The target is the arsenical resistance operon transcriptional repressor ArsD, from Bacillus.

Target sequence: MKKLEVFDPAMCCPTGVCGPSVDPELTRIASALFLIEGKGFTVKRYNLASEPDVFIDNAKISQLLNEKGPSVLPIVLFNDEVVKEAAYPANDELAEWFEMDSSELSIKKSTNKLL

Starting minibinder: GREEEAMYRLFARAVRRVARRLDGRDEAALRESPAAIRRARNFIRANLARFRHRVRGDPRLRRLLRRVA

Co-folded model of the target and the binder:
């Protein structure tokens, strides 16, 4: 069974919507992970500020933090192996790992949007 | 900012985890594996230089650190 774990830096909100501003990259990755989980895959996210102990308890994560410092975050594990450091995976990387089409990882906009 | 503060909180938590294990009075700490405590000690050692200045301003944490380091 395919499993993705994302170890996020300290942040207010993983969706990229934090107060009046929007971070499109965080929104993109949150949308992609939501769709992957909707397919029945296991997706976990951990935030350094709210779940700090997992960052020490995972040997691969703690080693990277010790060697490189917090700038190594985010770290992404796919089936317990490090696949990404210091960046979120692109939709085509995710599609490759989960054997999906990258078009499946974007939320489509309605053409009838009133505004 | 936020990242540095989160790393300091994690550092302080690691110090307290090891100190509780060495104290021997915390049942949950006694159940932690030797590997988990070893990882906490490694994290303390790897990050000490980053936080040395802040630790000087926190006498309680400094005392704990002397016991576990």
């Amino acid at each position: 069974m395919k499993k993705l774990e994302v170890f996020d830096p300290a942040m207010c909100c993983p969706t990229g919507v934090c107060g009046p501003s929007v971070d499109p990259e965080l929104t993109r990755i949150a949308s992609a992970l939501f769709l992957i989980e909707g397919k029945g895959f296991t997706v976990k996210r951990y935030n350094l500020a709210s779940e700090p102990d997992v960052f020490i308890d995972n040997a691969k994560i703690s080693q990277l933090l010790n060697e490189k410092g917090p700038s190594v975050l985010p770290i992404v594990l796919f089936n317990d192996e490090v696949v990404k450091e210091a960046a979120y995976p692109a939709n085509d990387e995710l599609a490759e790992w989960f054997e999906m089409d990258s078009s499946e990882l974007s939320i489509k906009k309605s053409t009838n949007k009133l505004l | 900012g936020r990242e540095e503060e989160a790393m300091y909180r994690l550092f302080a938590r690691a110090v307290r985890r090891v100190a509780r294990r060495l104290d021997g009075r915390d049942e949950a700490a006694l159940r932690e594996s030797p590997a988990a405590i070893r990882r906490a000690r490694n994290f303390i050692r790897a990050n000490l230089a980053r936080f040395r200045h802040r630790v000087r301003g926190d006498p309680r944490l400094r005392r704990l650190l002397r016991r576990v380091a």

The structures and binding effects described here were all predicted by a model, and none was measured.

## Step 1: R2->H

The binder's R2, in helix 1, packed against the target's loop residues A10 and M11. With R2->H, predicted binding was essentially unchanged. Histidine only grazed A10, while the binder's R13 and R39 gained packing on the target's D53 and D57, respectively. Arginine seemed dispensable here, but the parent sequence, the best design so far, stayed as it was.

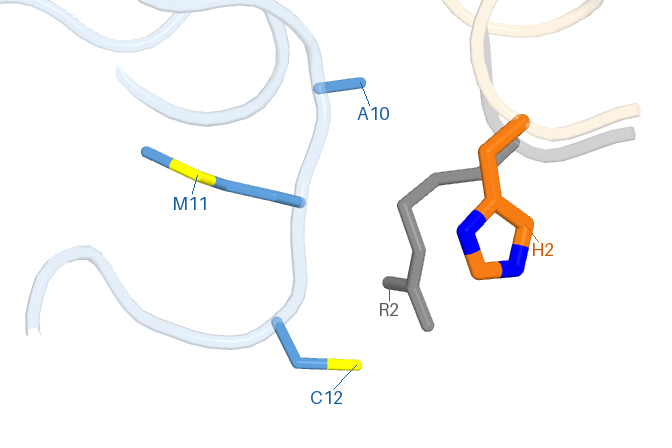
R2->H beside the target's A10, M11 and C12, with the old side chain in gray, the new one in orange and target residues in blue. Here and below, any dashes link polar atoms that lie close in one sampled model; a bond that most other predictions lack is treated as absent in the text.

## Step 2: R17->T

Further along helix 1, R17 formed a salt bridge with the target's D57. R17->T was expected to hurt badly, and the model could no longer place the binder with confidence. Threonine is short and uncharged, so the likely cause was losing the ion pair with that aspartate.

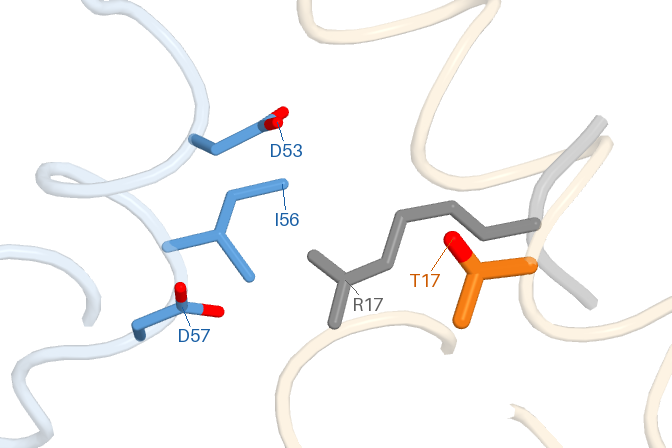
R17->T with the target's D53, I56 and D57.

## Step 3: R2->P

R2->P replaced the arginine that lay against the target's A10 and M11. Predicted binding improved, and this became the parent sequence. Proline packed on M11, the neighboring binder residue E3 gained a hydrogen bond to the M11 backbone, and the binder's R39 packed on the target's D57. Proline often suits the first turn of a helix, and its rigid ring may have steadied this end against the target's loop.

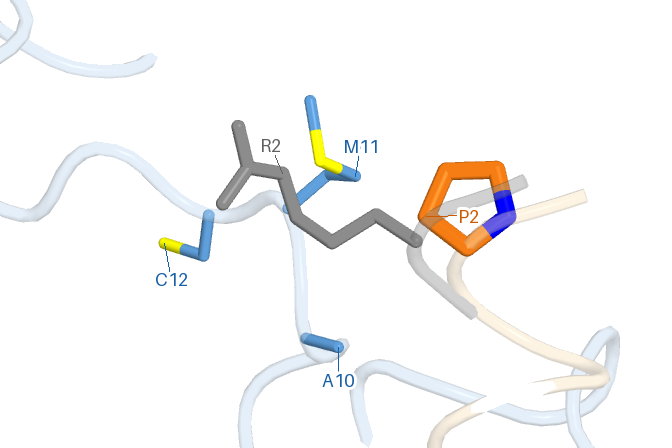
R2->P next to the target's A10, M11 and C12.

## Step 4: A36->L

A36, in the binder's helix 3, had no consistent contact with the target. A36->L was expected neither to help nor to hurt. Leucine packed on the target's D57, but the binder's R39 stopped doing so, perhaps making this an even trade. The edit was not kept.

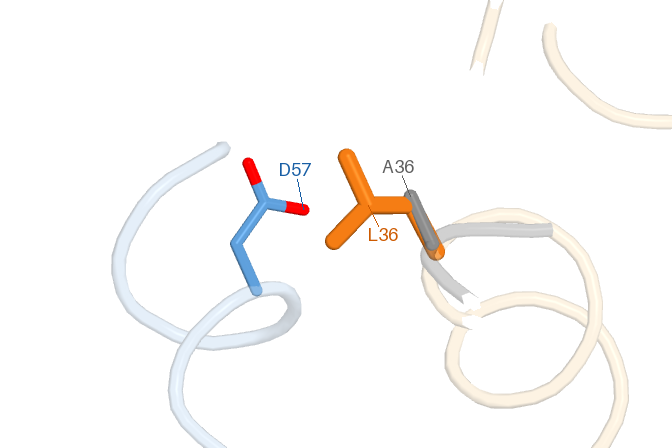
A36->L and the target's D57.

## Step 5: A40->Y + F43->L + N47->Q

These edits all fell in helix 3, where A40 brushed the target's I56, F43 packed on it, and N47 hydrogen-bonded to the target's N66. The variant was far less likely to bind, by the model, and had no reliable pose. A smaller side chain at 43 or a longer one at 47 might have spoiled the fit, but this step could not separate the edits.

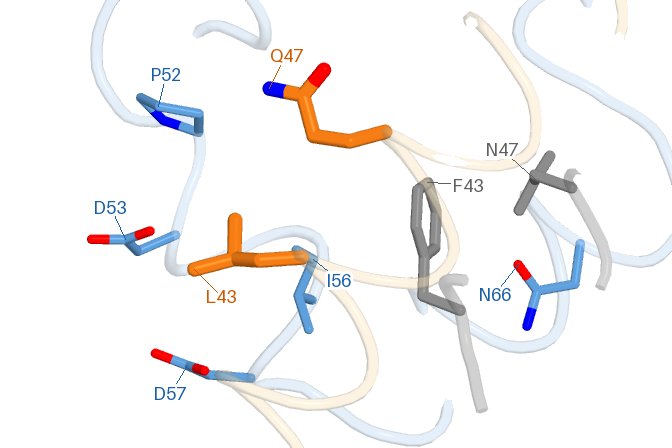
F43->L and N47->Q, with the variant overlaid on the earlier design's pose near the target's P52, D53, I56, D57 and N66.

## Step 6: N47->W

N47->W put a large aromatic ring in place of the asparagine that hydrogen-bonded to the target's N66. Predicted binding stayed about level, and the parent sequence stood. Tryptophan also bonded to N66 and added packing on the target's G69, while the binder's F43 lost its packing on I56. There was apparently room for bulk here, though with no net benefit.

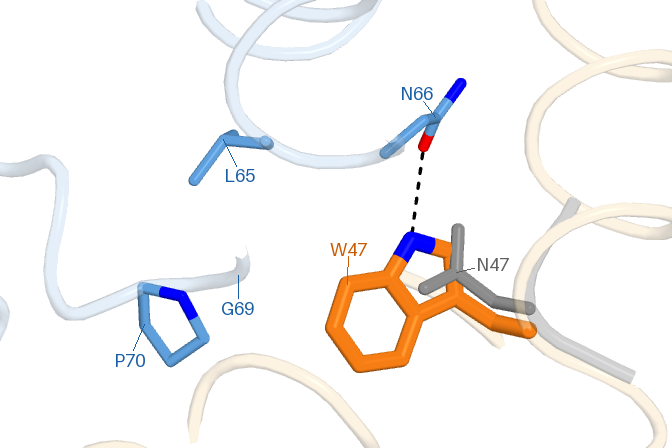
N47->W among the target's L65, N66, G69 and P70.

## Step 7: R17->N

In the current parent sequence, R17 made salt bridges with the target's D53 and D57. R17->N produced a large predicted loss. Asparagine hardly reached D53, and a new hydrogen bond from the binder's R39 to the target's I56 backbone did not compensate. As with threonine, polarity alone seemed a poor substitute for arginine's length and positive charge.

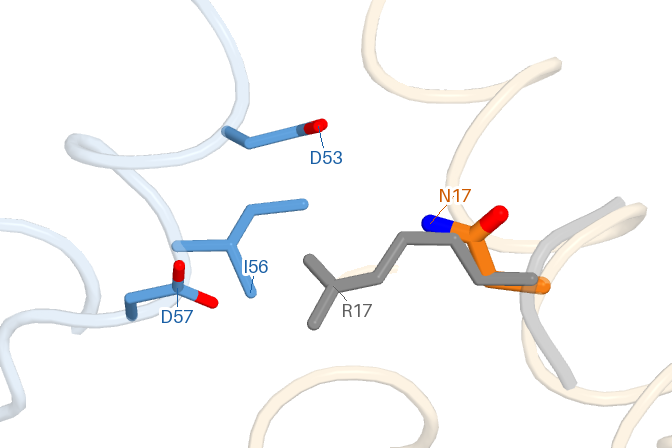
R17->N facing the target's D53, I56 and D57.

## Step 8: R39->D

From helix 3, R39 hydrogen-bonded to the backbone of the target's D57 and packed on D57 and A59. The R39->D variant was expected to be a much weaker binder. Aspartate made only glancing contact with the target's I56 and D57. It was probably too short to replace arginine, and it also brought negative charge close to an acidic residue.

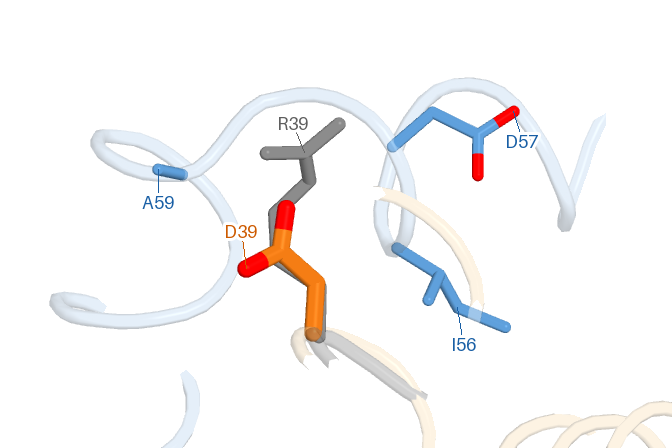
R39->D by the target's I56, D57 and A59.

## Step 9: P2->D + E3->D + A46->K

The binder's P2 rested on the target's M11, and A46 on its N66. E3 packed on the target's P9, A10 and P70 and hydrogen-bonded to the backbone of A10 and M11. Together, the edits sharply reduced predicted binding.

D2 and K46 kept the contacts of the residues they replaced. The shorter D3 retained only the bond to A10 and the packing on P70. A looser hold on the loop, or the loss of proline's rigidity, could have contributed, but no single edit could be blamed.

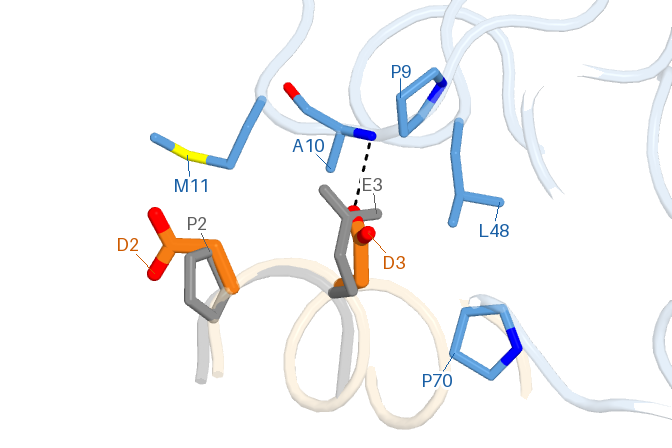
E3->D and P2->D with the target's P9, A10, M11, L48 and P70.

## Step 10: A40->Y

A40->Y, this time alone, enlarged the alanine that just grazed the target's I56. By the model, the variant was about as likely to bind as the parent sequence, and it was set aside. Tyrosine packed on I56 and hydrogen-bonded to the target's D57, and the binder's R39 gained a bond to the I56 backbone. The contacts did not explain the lack of gain. The result did suggest that the loss in step 5 involved F43->L, N47->Q or the combination of edits.

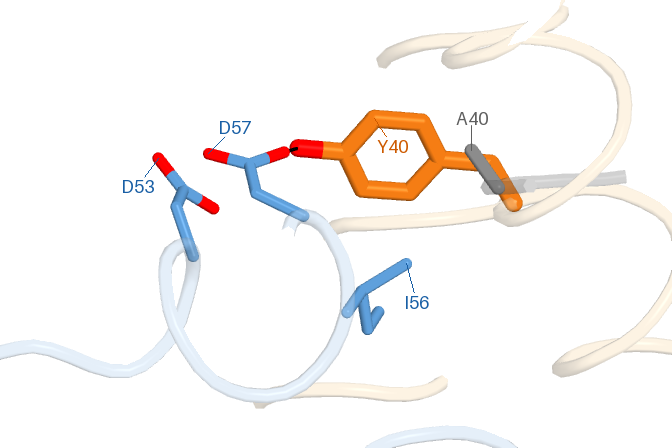
A40->Y alongside the target's D53, I56 and D57.

## Step 11: P2->R + E3->L + R17->E

The binder's P2 and E3 held the target's P9 to M11 loop, with E3 also touching P70, while R17 paired with the target's D53 and D57. This combination was expected to hurt severely, and no dependable pose emerged. R17->E was the natural suspect, since it put a negative charge opposite those aspartates and even neutral replacements had fared badly. The other edits may have added to the damage.

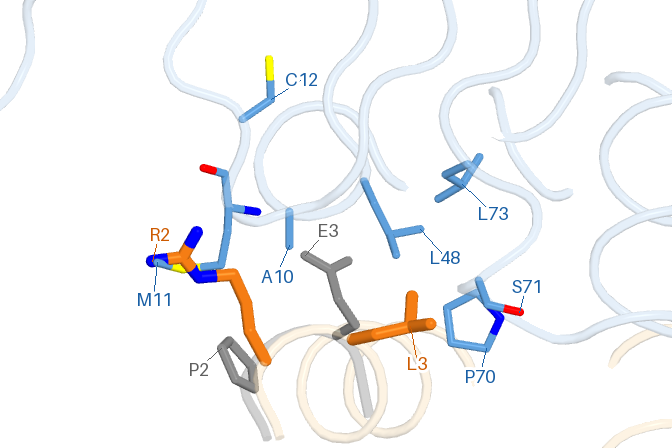
E3->L and P2->R, with the variant superposed on the earlier design's pose by the target's A10, M11, C12, L48, P70, S71 and L73.

## Step 12: E3->M

E3->M replaced the glutamate that packed on the target's P9, A10 and P70 and bonded to the backbone of A10 and M11. There was no real predicted gain or loss, so E3 stayed. Methionine packed on P9 and P70 without those hydrogen bonds. Elsewhere, the binder's R39 bonded to the target's I56 backbone, while P2, R39 and N47 lost contact with the target's M11, D57 and N66, respectively. The glutamate's hydrogen bonds therefore seemed replaceable.

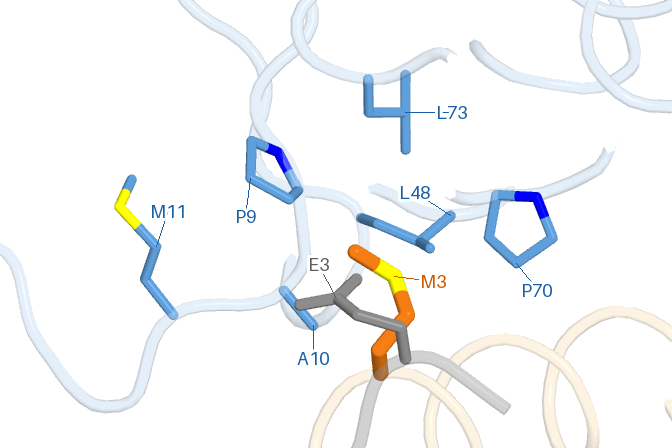
E3->M amid the target's P9, A10, M11, L48, P70 and L73.

## Step 13: M7->Y

M7, in helix 1, packed on the target's L48 and P70. The M7->Y variant was expected to be a stronger binder and became the parent sequence. Tyrosine packed on the target's L65 and P70 and hydrogen-bonded to the L65 backbone, although the binder's E3 no longer packed on P70. The likely advantage was a ring that covered nonpolar surface while carrying a hydroxyl to the backbone, something methionine could not offer.

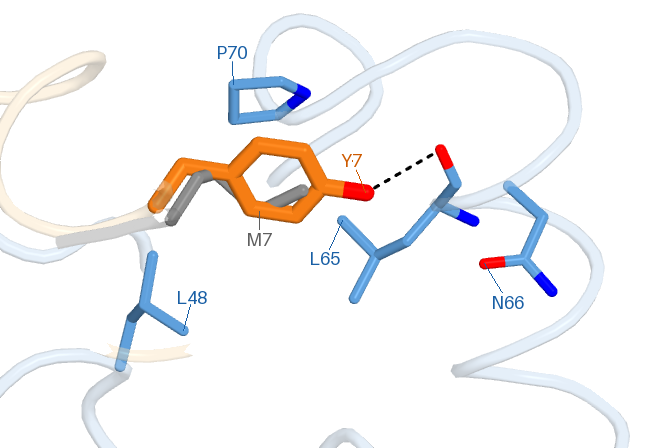
M7->Y with the target's L48, L65, N66 and P70.

## Step 14: N42->S

N42, in helix 3, made only faint contact with the target's N66. N42->S left predicted binding much the same and was not carried forward. Serine barely reached N66 either, suggesting that neither small polar residue contributed much at this edge of the interface.

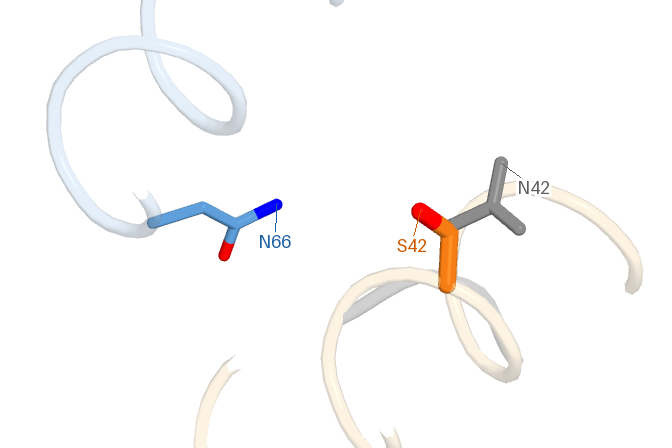
N42->S near the target's N66.

## Step 15: A6->Q

The binder's A6 lightly touched the target's A10 and L48. With A6->Q, the design was expected to be neither a stronger nor a weaker binder. Glutamine packed on A10, but a polar side chain probably had little to gain from so small a nonpolar surface. The parent sequence kept its alanine.

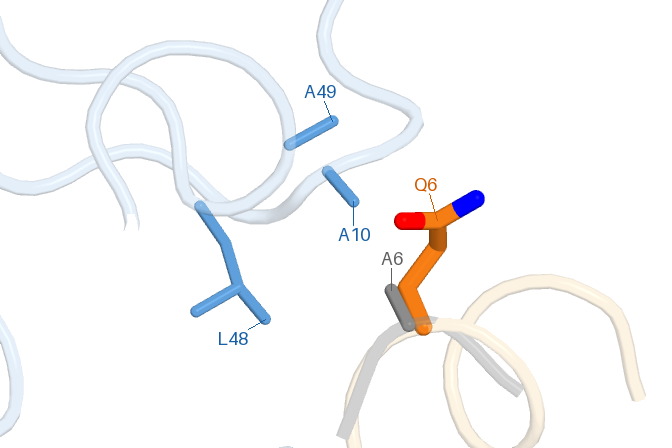
A6->Q beside the target's A10, L48 and A49.

## Step 16: A40->L + N42->E + A49->P

In helix 3, A40 skimmed the target's I56, N42 skimmed its N66, and the binder's A49 had no steady contact. The set gave a predicted gain, and all three edits entered the parent sequence.

L40 packed on I56, and the binder's R39 added packing on the target's I56 and S62. E42 remained marginal, and P49 made no lasting contact. Leucine against isoleucine was a plausible hydrophobic match, but tyrosine had also packed there without a gain. The glutamate or proline might have acted indirectly, so the credit belonged to the set.

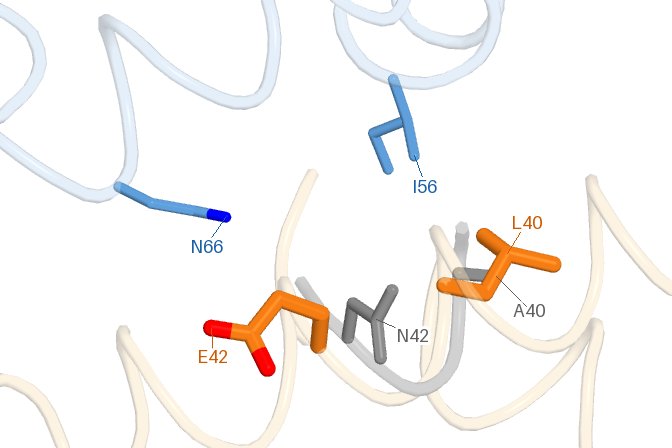
A40->L and N42->E with the target's I56 and N66.

## Step 17: R13->W

R13, in helix 1, packed on the target's P52 and D53 and formed a salt bridge with D53. After R13->W, predicted binding was greatly reduced. Tryptophan packed on the target's D53 and I56 but could not form the ion pair. The binder's R17 also lost its bridge to D53, and A6 lost packing on the target's L48. The bulky, neutral ring probably disturbed helix 1 beyond its own position.

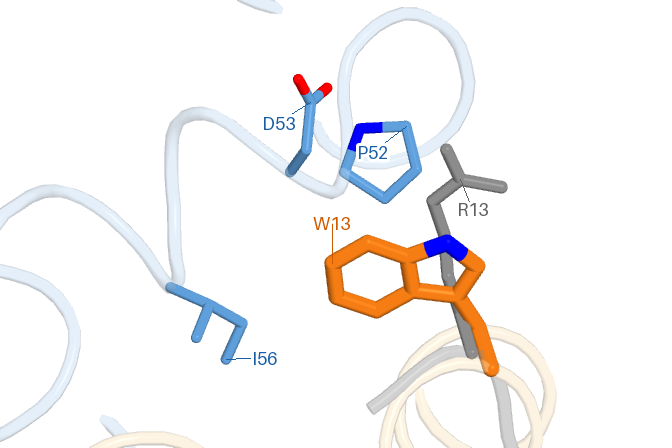
R13->W against the target's P52, D53 and I56.

## What the predictions favor for ArsD

The best design came from step 16 and carried R2->P + M7->Y + A40->L + N42->E + A49->P. It was expected to be a much stronger binder than the starting design, and its interface was modelled with confidence.

Final sequence: GPEEEAYYRLFARAVRRVARRLDGRDEAALRESPAAIRRLREFIRANLPRFRHRVRGDPRLRRLLRRVA

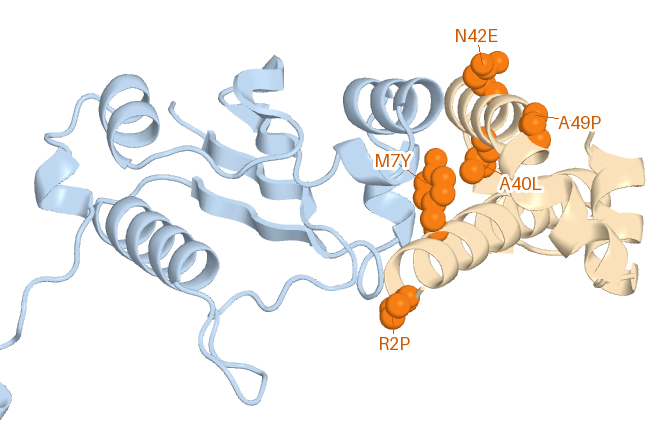
The final complex, with the target in pale blue, the binder in pale orange and side chains that differ from the start as orange spheres.

The predictions favored long, positively charged side chains around the target's D53 and D57. The binder's R13 and R17 supplied salt bridges, and R39 lay across the target's I56, D57, A59 and S62. Every variant that replaced one of these arginines suffered a large predicted loss.

Beside them, the binder's hydrophobic L10, L40 and F43 covered the target's I56, though none was shown individually to be essential. The model preferred tyrosine to methionine at binder position 7, where it packed on the target's L65 and P70 and bonded to the backbone. It also preferred proline at position 2, against the target's M11.

Binder positions 3, 6, 36, 42 and 47 each tolerated a substitution, but extra contacts there brought no predicted gain. The clearest things to avoid were short, acidic or bulky neutral replacements for the arginines facing the target's aspartates.